How can a small helical protein grip a surface made mostly of loops, where aromatic rings lie among positively charged lysines and arginines? The rings offer nonpolar surface to cover, while the charges need partners or access to water. This was the problem posed by the target, a DUF6273 domain-containing protein from Bacteroidota. All structures and binding outcomes here were computer predictions, and none was measured.

Target sequence: MAKDDIISFGNYRWRMLDIKEGKALVITEDIIALRWYNNAFVEISWAECELRNYLNHEFYNSFNQVEKARIITVINSNPDNPWFKTKGGIDTMDSIFLLSIEEVCRYFGDSKENMLTKGKQKWLIDDENNRERQAKFGSEYHWWRLRSPGYYGRTSASVNANGNVYVRGNGVFGKPKDSGGIRPALWLKLED

Starting binder, 64 residues: MSEQDKENLEKLIDDLNAIIQALDAAPVDEMSDEEFEEFEKEALKIIETIYEIKYILYKLLYGD

Co-folded model of the target and the binder:
């Protein structure tokens, strides 16, 4: 198995982002649902948000026992917003999570320099790696959420439909039809 | 709340979203660094205020 391979796990197709000894970081190839980051419009971070609770309870429990045994619980750091310094919060123990700004810049081509250097790009990381960051909901490219904070505590960062990284971010709550795309990620125990 | 009231509030949310889109579409590549810093400061204040207004509208539409 190699980076960017597509595998089936549970009811989804997953892209391999990183491979370590005996495990792989994977993300759903497609956006699998539209959901709020939080169920109220408050200042909030990944550790306390409703979306994290959903992913680590209801969504996690949609996998059967054999599948759950392959999902590795990890400790995630939650860095501050790289440009606006909005607090990312405490480290979290996650079975299933969303990528951070740093991780999306690491795993969908190398955008680390663009992440470290704020420019005039409309609060966006906009580079040749946009195409690789794009994801579909159904037949259409759609924006999708990251766990990282946005420009202030009532926002979280996202990836826009055209694949740029929206560092300013979107509101944590909104109209049901304006909910953001969800691409769950997890560390998968490799069989071999 | 009447159906017309619900439609009016949803239209107001759509208009507020359009203002954010207009700020996102600003011609920042034509600005000097000084012009961009001033634009960014004012635009982020406007967007934060829009989010606060939208929060009130969401409460009216969807409850607590």
């Amino acid at each position: 198995m190699a980076k960017d391979d597509i595998i089936s796990f549970g009811n989804y197709r997953w892209r391999m982002l990183d491979i370590k000894e005996g495990k792989a970081l994977v993300i759903t190839e497609d956006i699998i649902a539209l959901r709020w980051y939080n169920n109220a419009f408050v200042e909030i971070s990944w550790a306390e948000c409703e979306l994290r609770n959903y992913l680590n309870h209801e969504f996690y429990n949609s996998f059967n026992q054999v599948e759950k045994a392959r999902i590795i619980t990890v400790i995630n750091s939650n860095p501050d917003n790289p440009w606006f310094k909005t607090k990312g919060g405490i480290d979290t123990m996650d079975s299933i999570f969303l990528l951070s700004i740093e991780e999306v810049c690491r795993y969908f081509g190398d955008s680390k320099e663009n992440m470290l250097t704020k420019g005039k790009q409309k609060w966006l990381i906009d580079d040749e790696n946009n195409r690789e960051r794009q994801a579909k909901f159904g037949s259409e490219y759609h924006w999708w959420r990251l766990r990282s904070p946005g420009y202030y505590g009532r926002t979280s960062a996202s990836v826009n439909a055209n694949g740029n990284v929206y560092v300013r971010g979107n509101g944590v709550f909104g109209k049901p039809k304006d909910s953001g795309g969800i691409r769950p990620a997890l560390w998968l125990k490799l069989e071999d | 709340m009447s159906e017309q009231d619900k439609e009016n509030l949803e239209k107001l949310i759509d208009d507020l979203n359009a203002i954010i889109q207009a700020l996102d579409a600003a011609p920042v590549d034509e600005m000097s660094d000084e012009e961009f810093e001033e634009f960014e400061k004012e635009a982020l204040k406007i967007i934060e205020t829009i989010y606060e207004i939208k929060y009130i509208l969401y409460k009216l539409l969807y409850g607590d």

The binder's second helix supplied most of the initial contacts. Each step mutated the running best, at first the starting design, and only mutations predicted to help were carried forward. Below, target residues are labelled as such, and all others belong to the binder.

## Step 1: Asp24 and Ala43

With p.Asp24Glu + p.Ala43Gly, predicted affinity was lower. In the first helix, Glu24 kept the aspartate's hydrogen bond to target Tyr166 and salt bridge to target Arg168, and also reached target Trp123. In the second, Gly43 lost alanine's contact with that tryptophan. Glycine also destabilizes helices, making it a plausible cause, though the mutations were not separated.

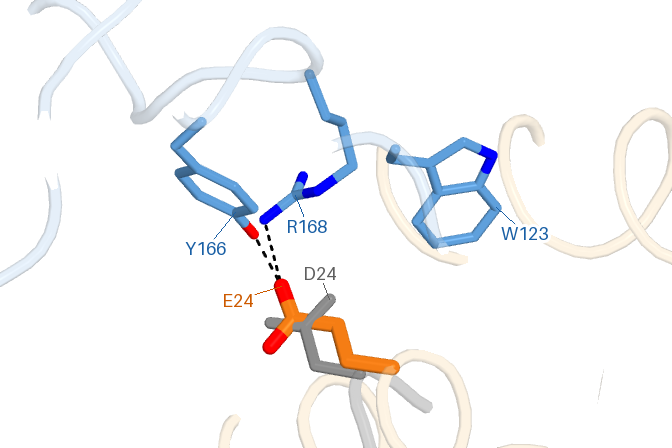
The p.Asp24Glu site near target Trp123, Tyr166 and Arg168, with the old side chain gray, the new one orange and target residues blue. The close-ups each come from a single predicted structure, whose polar contacts are dashed; the description keeps to bonds found in a majority of the models.

## Step 2: Ile47 and Tyr62

The pair p.Ile47His + p.Tyr62Met was expected to hurt badly. Ile47 had nestled against target Trp123, Tyr151 and Arg168. Histidine gained a hydrogen bond to the arginine but lost the tryptophan, while Met62 still touched target Lys175. New polar contacts with target Asp178 did not rescue the design. A polar ring may have suited position 47 poorly, but it was never tested alone.

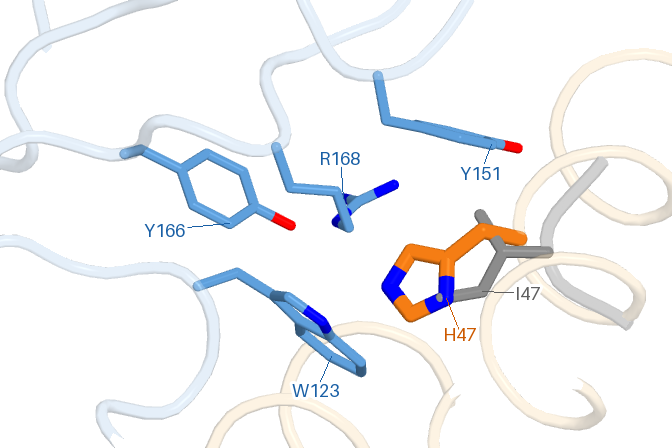
The p.Ile47His site with target Trp123, Tyr151, Tyr166 and Arg168.

## Step 3: Asp29

After p.Asp29Glu, predicted affinity was essentially unchanged. Neither acid made lasting contact with the target from this position in the loop between the helices.

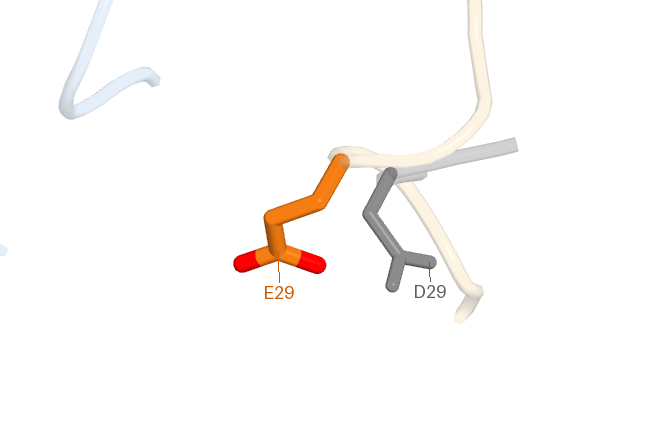
The p.Asp29Glu site, with no target residue near enough to draw.

## Step 4: Tyr58

The mutation p.Tyr58Phe made little difference to predicted binding. Late in the second helix, the ring still lay against target Gly174 and Lys175, although it lost target Phe173. The hydroxyl appeared dispensable.

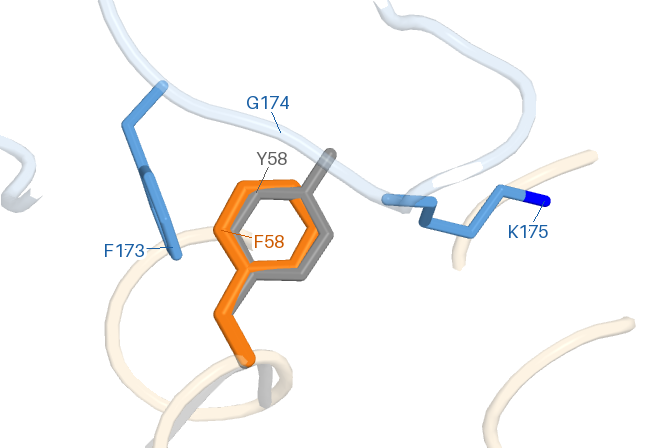
The p.Tyr58Phe site beside target Phe173, Gly174 and Lys175.

## Step 5: Asp24 and Tyr55

Predicted affinity was far lower with p.Asp24Asn + p.Tyr55Phe. The model could no longer place the binder reliably, so new contacts could not be read. Asparagine removed the charge that had paired with target Arg168, and phenylalanine removed the hydroxyl from a ring resting on target Phe41. This step could not apportion the loss.

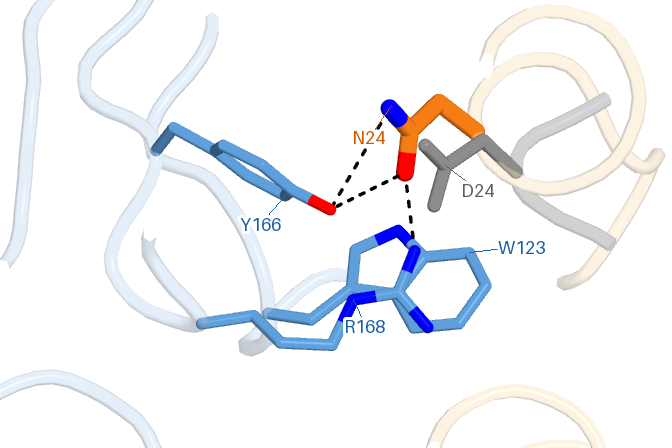
The p.Asp24Asn site with target Trp123, Tyr166 and Arg168.

## Step 6: Ala26 and Tyr62

Combining p.Ala26Trp + p.Tyr62Gln left predicted affinity about level. The loop tryptophan, like alanine before it, only grazed target Lys122. Gln62 gave up target Lys175 and merely brushed target Phe173, while Phe39 lost target Trp123. Both mutated positions seemed peripheral, although opposing effects could have cancelled.

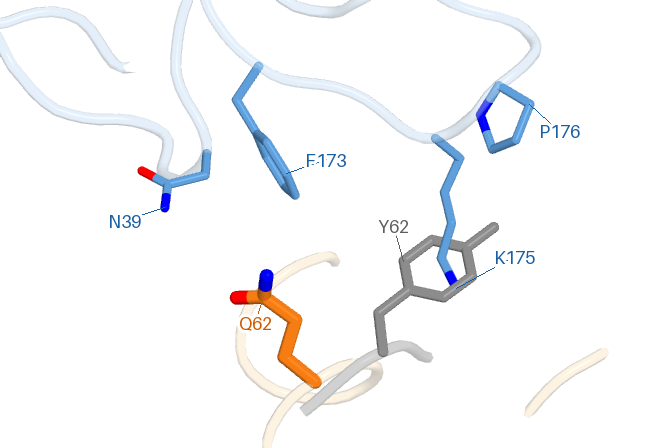
The p.Tyr62Gln site near target Asn39, Phe173, Lys175 and Pro176.

## Step 7: Leu44

On its own, p.Leu44Ile was expected to hurt severely. Leu44, in the second helix, had fitted among target Phe84, Trp123, Tyr151 and Arg168, with its backbone hydrogen-bonded to the tyrosine. The variant had no dependable bound arrangement. Isoleucine is equally large but branches nearer the backbone, suggesting that this pocket selected for shape as well as hydrophobicity.

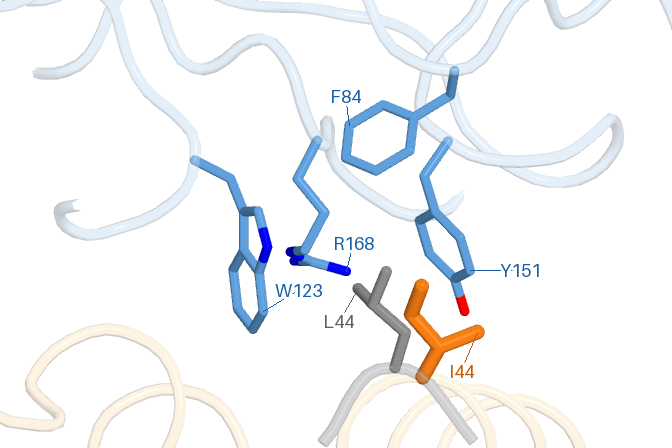
The p.Leu44Ile site among target Phe84, Trp123, Tyr151 and Arg168.

## Step 8: Phe36

With p.Phe36Tyr, predicted affinity was higher, and this design became the running best. Early in the second helix, phenylalanine had leaned on target Lys120, whereas tyrosine only skimmed target Lys118, Gly119 and Trp123. A hydroxyl might suit this lysine-rich loop, but such faint contacts did not explain the gain.

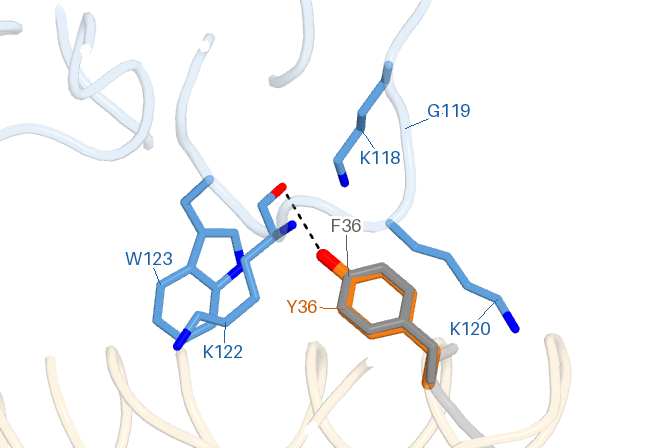
The p.Phe36Tyr site with target Lys118, Gly119, Lys120, Lys122 and Trp123.

## Step 9: Leu44 and Glu48

Predicted affinity fell sharply with p.Leu44Met + p.Glu48Pro. No trustworthy complex emerged. Glu48 had touched target Tyr152 and hydrogen-bonded through its backbone to target Tyr151. Proline could have kinked the helix, and unbranched methionine could have fitted the leucine's pocket poorly. Either might have sufficed.

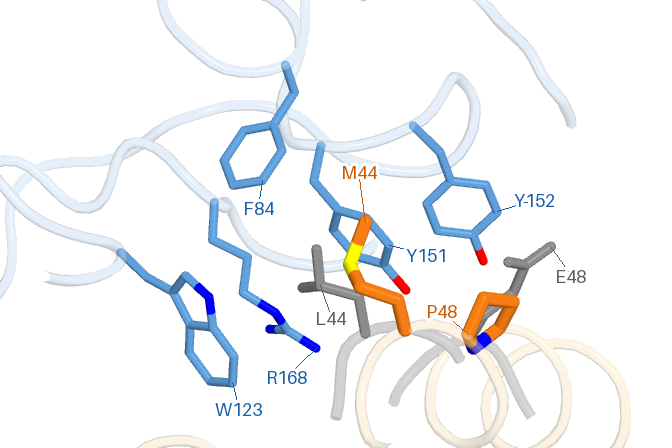
The p.Leu44Met + p.Glu48Pro sites with target Phe84, Trp123, Tyr151, Tyr152 and Arg168.

## Step 10: Tyr58

The mutation p.Tyr58Trp was expected to hurt. Tryptophan kept the contacts with target Phe173, Gly174 and Lys175, plus a hydrogen bond to target Asp178 that tyrosine made in this background. Farther away, however, Phe39 and Glu40 stopped packing against target Trp123. The larger ring may have shifted the helix at the expense of its other end.

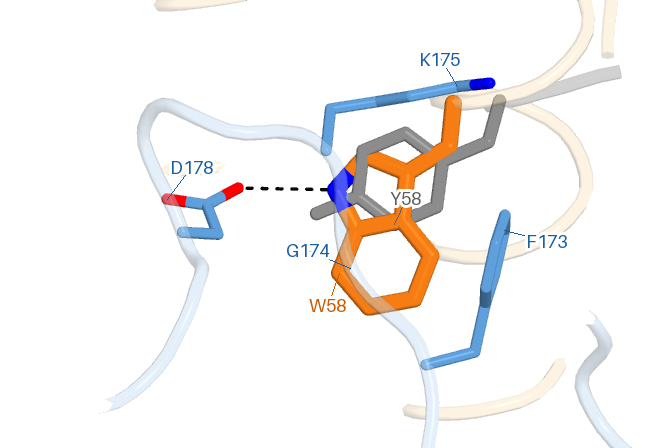
The p.Tyr58Trp site beside target Phe173, Gly174, Lys175 and Asp178.

## Step 11: Asp24

Made alone, p.Asp24Asn gave much lower predicted affinity. The binder's placement again became uncertain. Aspartate had contacted target Trp123 and Tyr166 and paired with target Arg168. Asparagine has nearly the same shape without the charge, so the negative charge probably mattered, consistent with glutamate preserving the salt bridge in step 1.

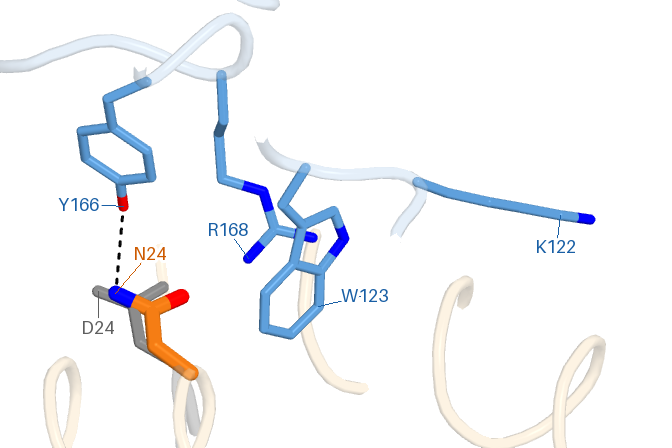
The p.Asp24Asn site near target Lys122, Trp123, Tyr166 and Arg168.

## Step 12: Leu44

A large drop in predicted affinity followed p.Leu44His. The model found no convincing way to dock the variant. A flat, polar ring was presumably a poor substitute for leucine among the target's aromatic side chains, again pointing to a selective pocket.

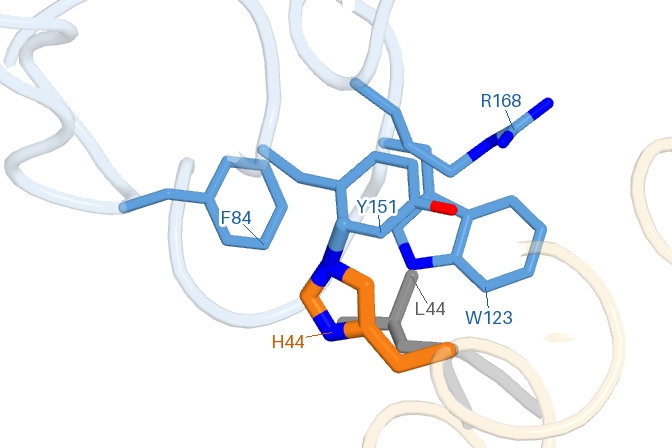
The p.Leu44His site among target Phe84, Trp123, Tyr151 and Arg168.

## Step 13: Tyr62

Predicted affinity was lower after p.Tyr62Lys. Near the binder's C terminus, tyrosine had rested on target Lys175, but lysine held no lasting contact. A new hydrogen bond from Tyr36 to the backbone of target Gln121 did not compensate. Since neutral glutamine had been tolerated in step 6, repulsion between the lysines was a reasonable explanation.

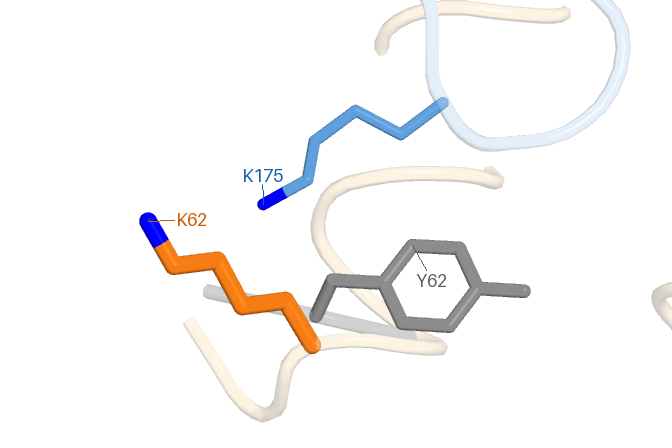
The p.Tyr62Lys site with target Lys175.

## Step 14: Tyr51

The mutation p.Tyr51Arg was expected to hurt greatly. Midway along the second helix, tyrosine had contacted target Phe41, Thr155, Asn170 and Gly171 and hydrogen-bonded to target Arg168. The variant could not be positioned with confidence. Arginine may have brought an unwelcome positive charge into a partly nonpolar site beside that target arginine.

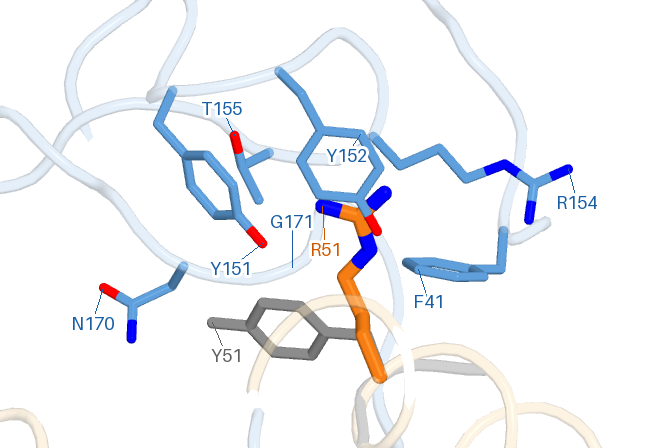
The p.Tyr51Arg variant laid onto the earlier design's pose, with target Phe41, Tyr151, Tyr152, Arg154, Thr155, Asn170 and Gly171.

## Step 15: Phe39 and Tyr55

Together, p.Phe39Gly + p.Tyr55Ile lowered predicted affinity. Gly39 lost the ring's contact with target Trp123, and Ile55 kept target Phe41 but no longer reached target Phe173. Both reduced aromatic packing, and glycine may also have loosened the helix, so neither could be singled out.

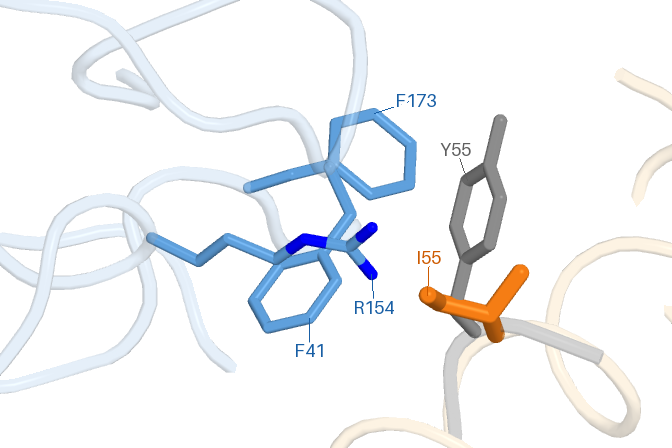
The p.Tyr55Ile site near target Phe41, Arg154 and Phe173.

## Step 16: Tyr51 and Tyr58

The pair p.Tyr51Leu + p.Tyr58Trp was expected to help and became the running best. Leu51 retained only target Phe41 from tyrosine's partners. Trp58 covered target Phe173, Gly174 and Lys175, and its hydrogen bond went to the backbone of that lysine instead of target Asp178. Because Trp58 alone had been unfavorable, the smaller leucine may have let the helix settle and accommodate it. Leu51 was never tested alone, so it might instead have supplied the whole gain.

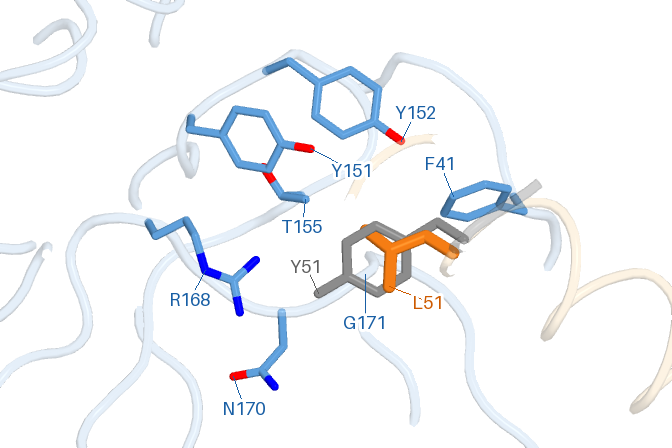
The p.Tyr51Leu site with target Phe41, Tyr151, Tyr152, Thr155, Arg168, Asn170 and Gly171.

## The final design

The best design overall carried p.Phe36Tyr + p.Tyr51Leu + p.Tyr58Trp. Its predicted affinity was far higher than at the start, and its interface was modelled with confidence.

Final binder: MSEQDKENLEKLIDDLNAIIQALDAAPVDEMSDEEYEEFEKEALKIIETILEIKYILWKLLYGD

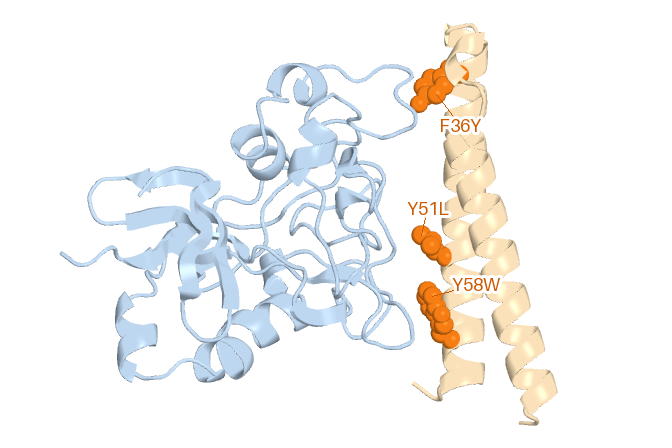
The whole final complex, with the target pale blue, the binder pale orange and side chains that differ from the start as orange spheres.

The predictions favored a nonpolar core of Leu44 and Ile47 against target Trp123 and Tyr151, flanked by Phe39 and Ala43. They favored aspartate at position 24 beside target Tyr166, although its salt bridge to target Arg168 was absent from the final model. In that model, Asp33, Glu40 and Glu52 paired with target Lys120, Lys118 and Arg154, respectively, and Tyr36 packed on target Lys120 while hydrogen-bonding to target Trp123. Farther along the helix, the preferred combination was Leu51 on target Phe41, Tyr55 across target Phe41 and Phe173, and Trp58 by target Lys175.

The predictions argued against replacing Leu44, neutralizing Asp24, placing positive charge at 51 or 62, or introducing Trp58 while keeping Tyr51. Histidine at 47 and glycine or proline in the second helix also looked unfavorable, though each was tested only alongside another mutation.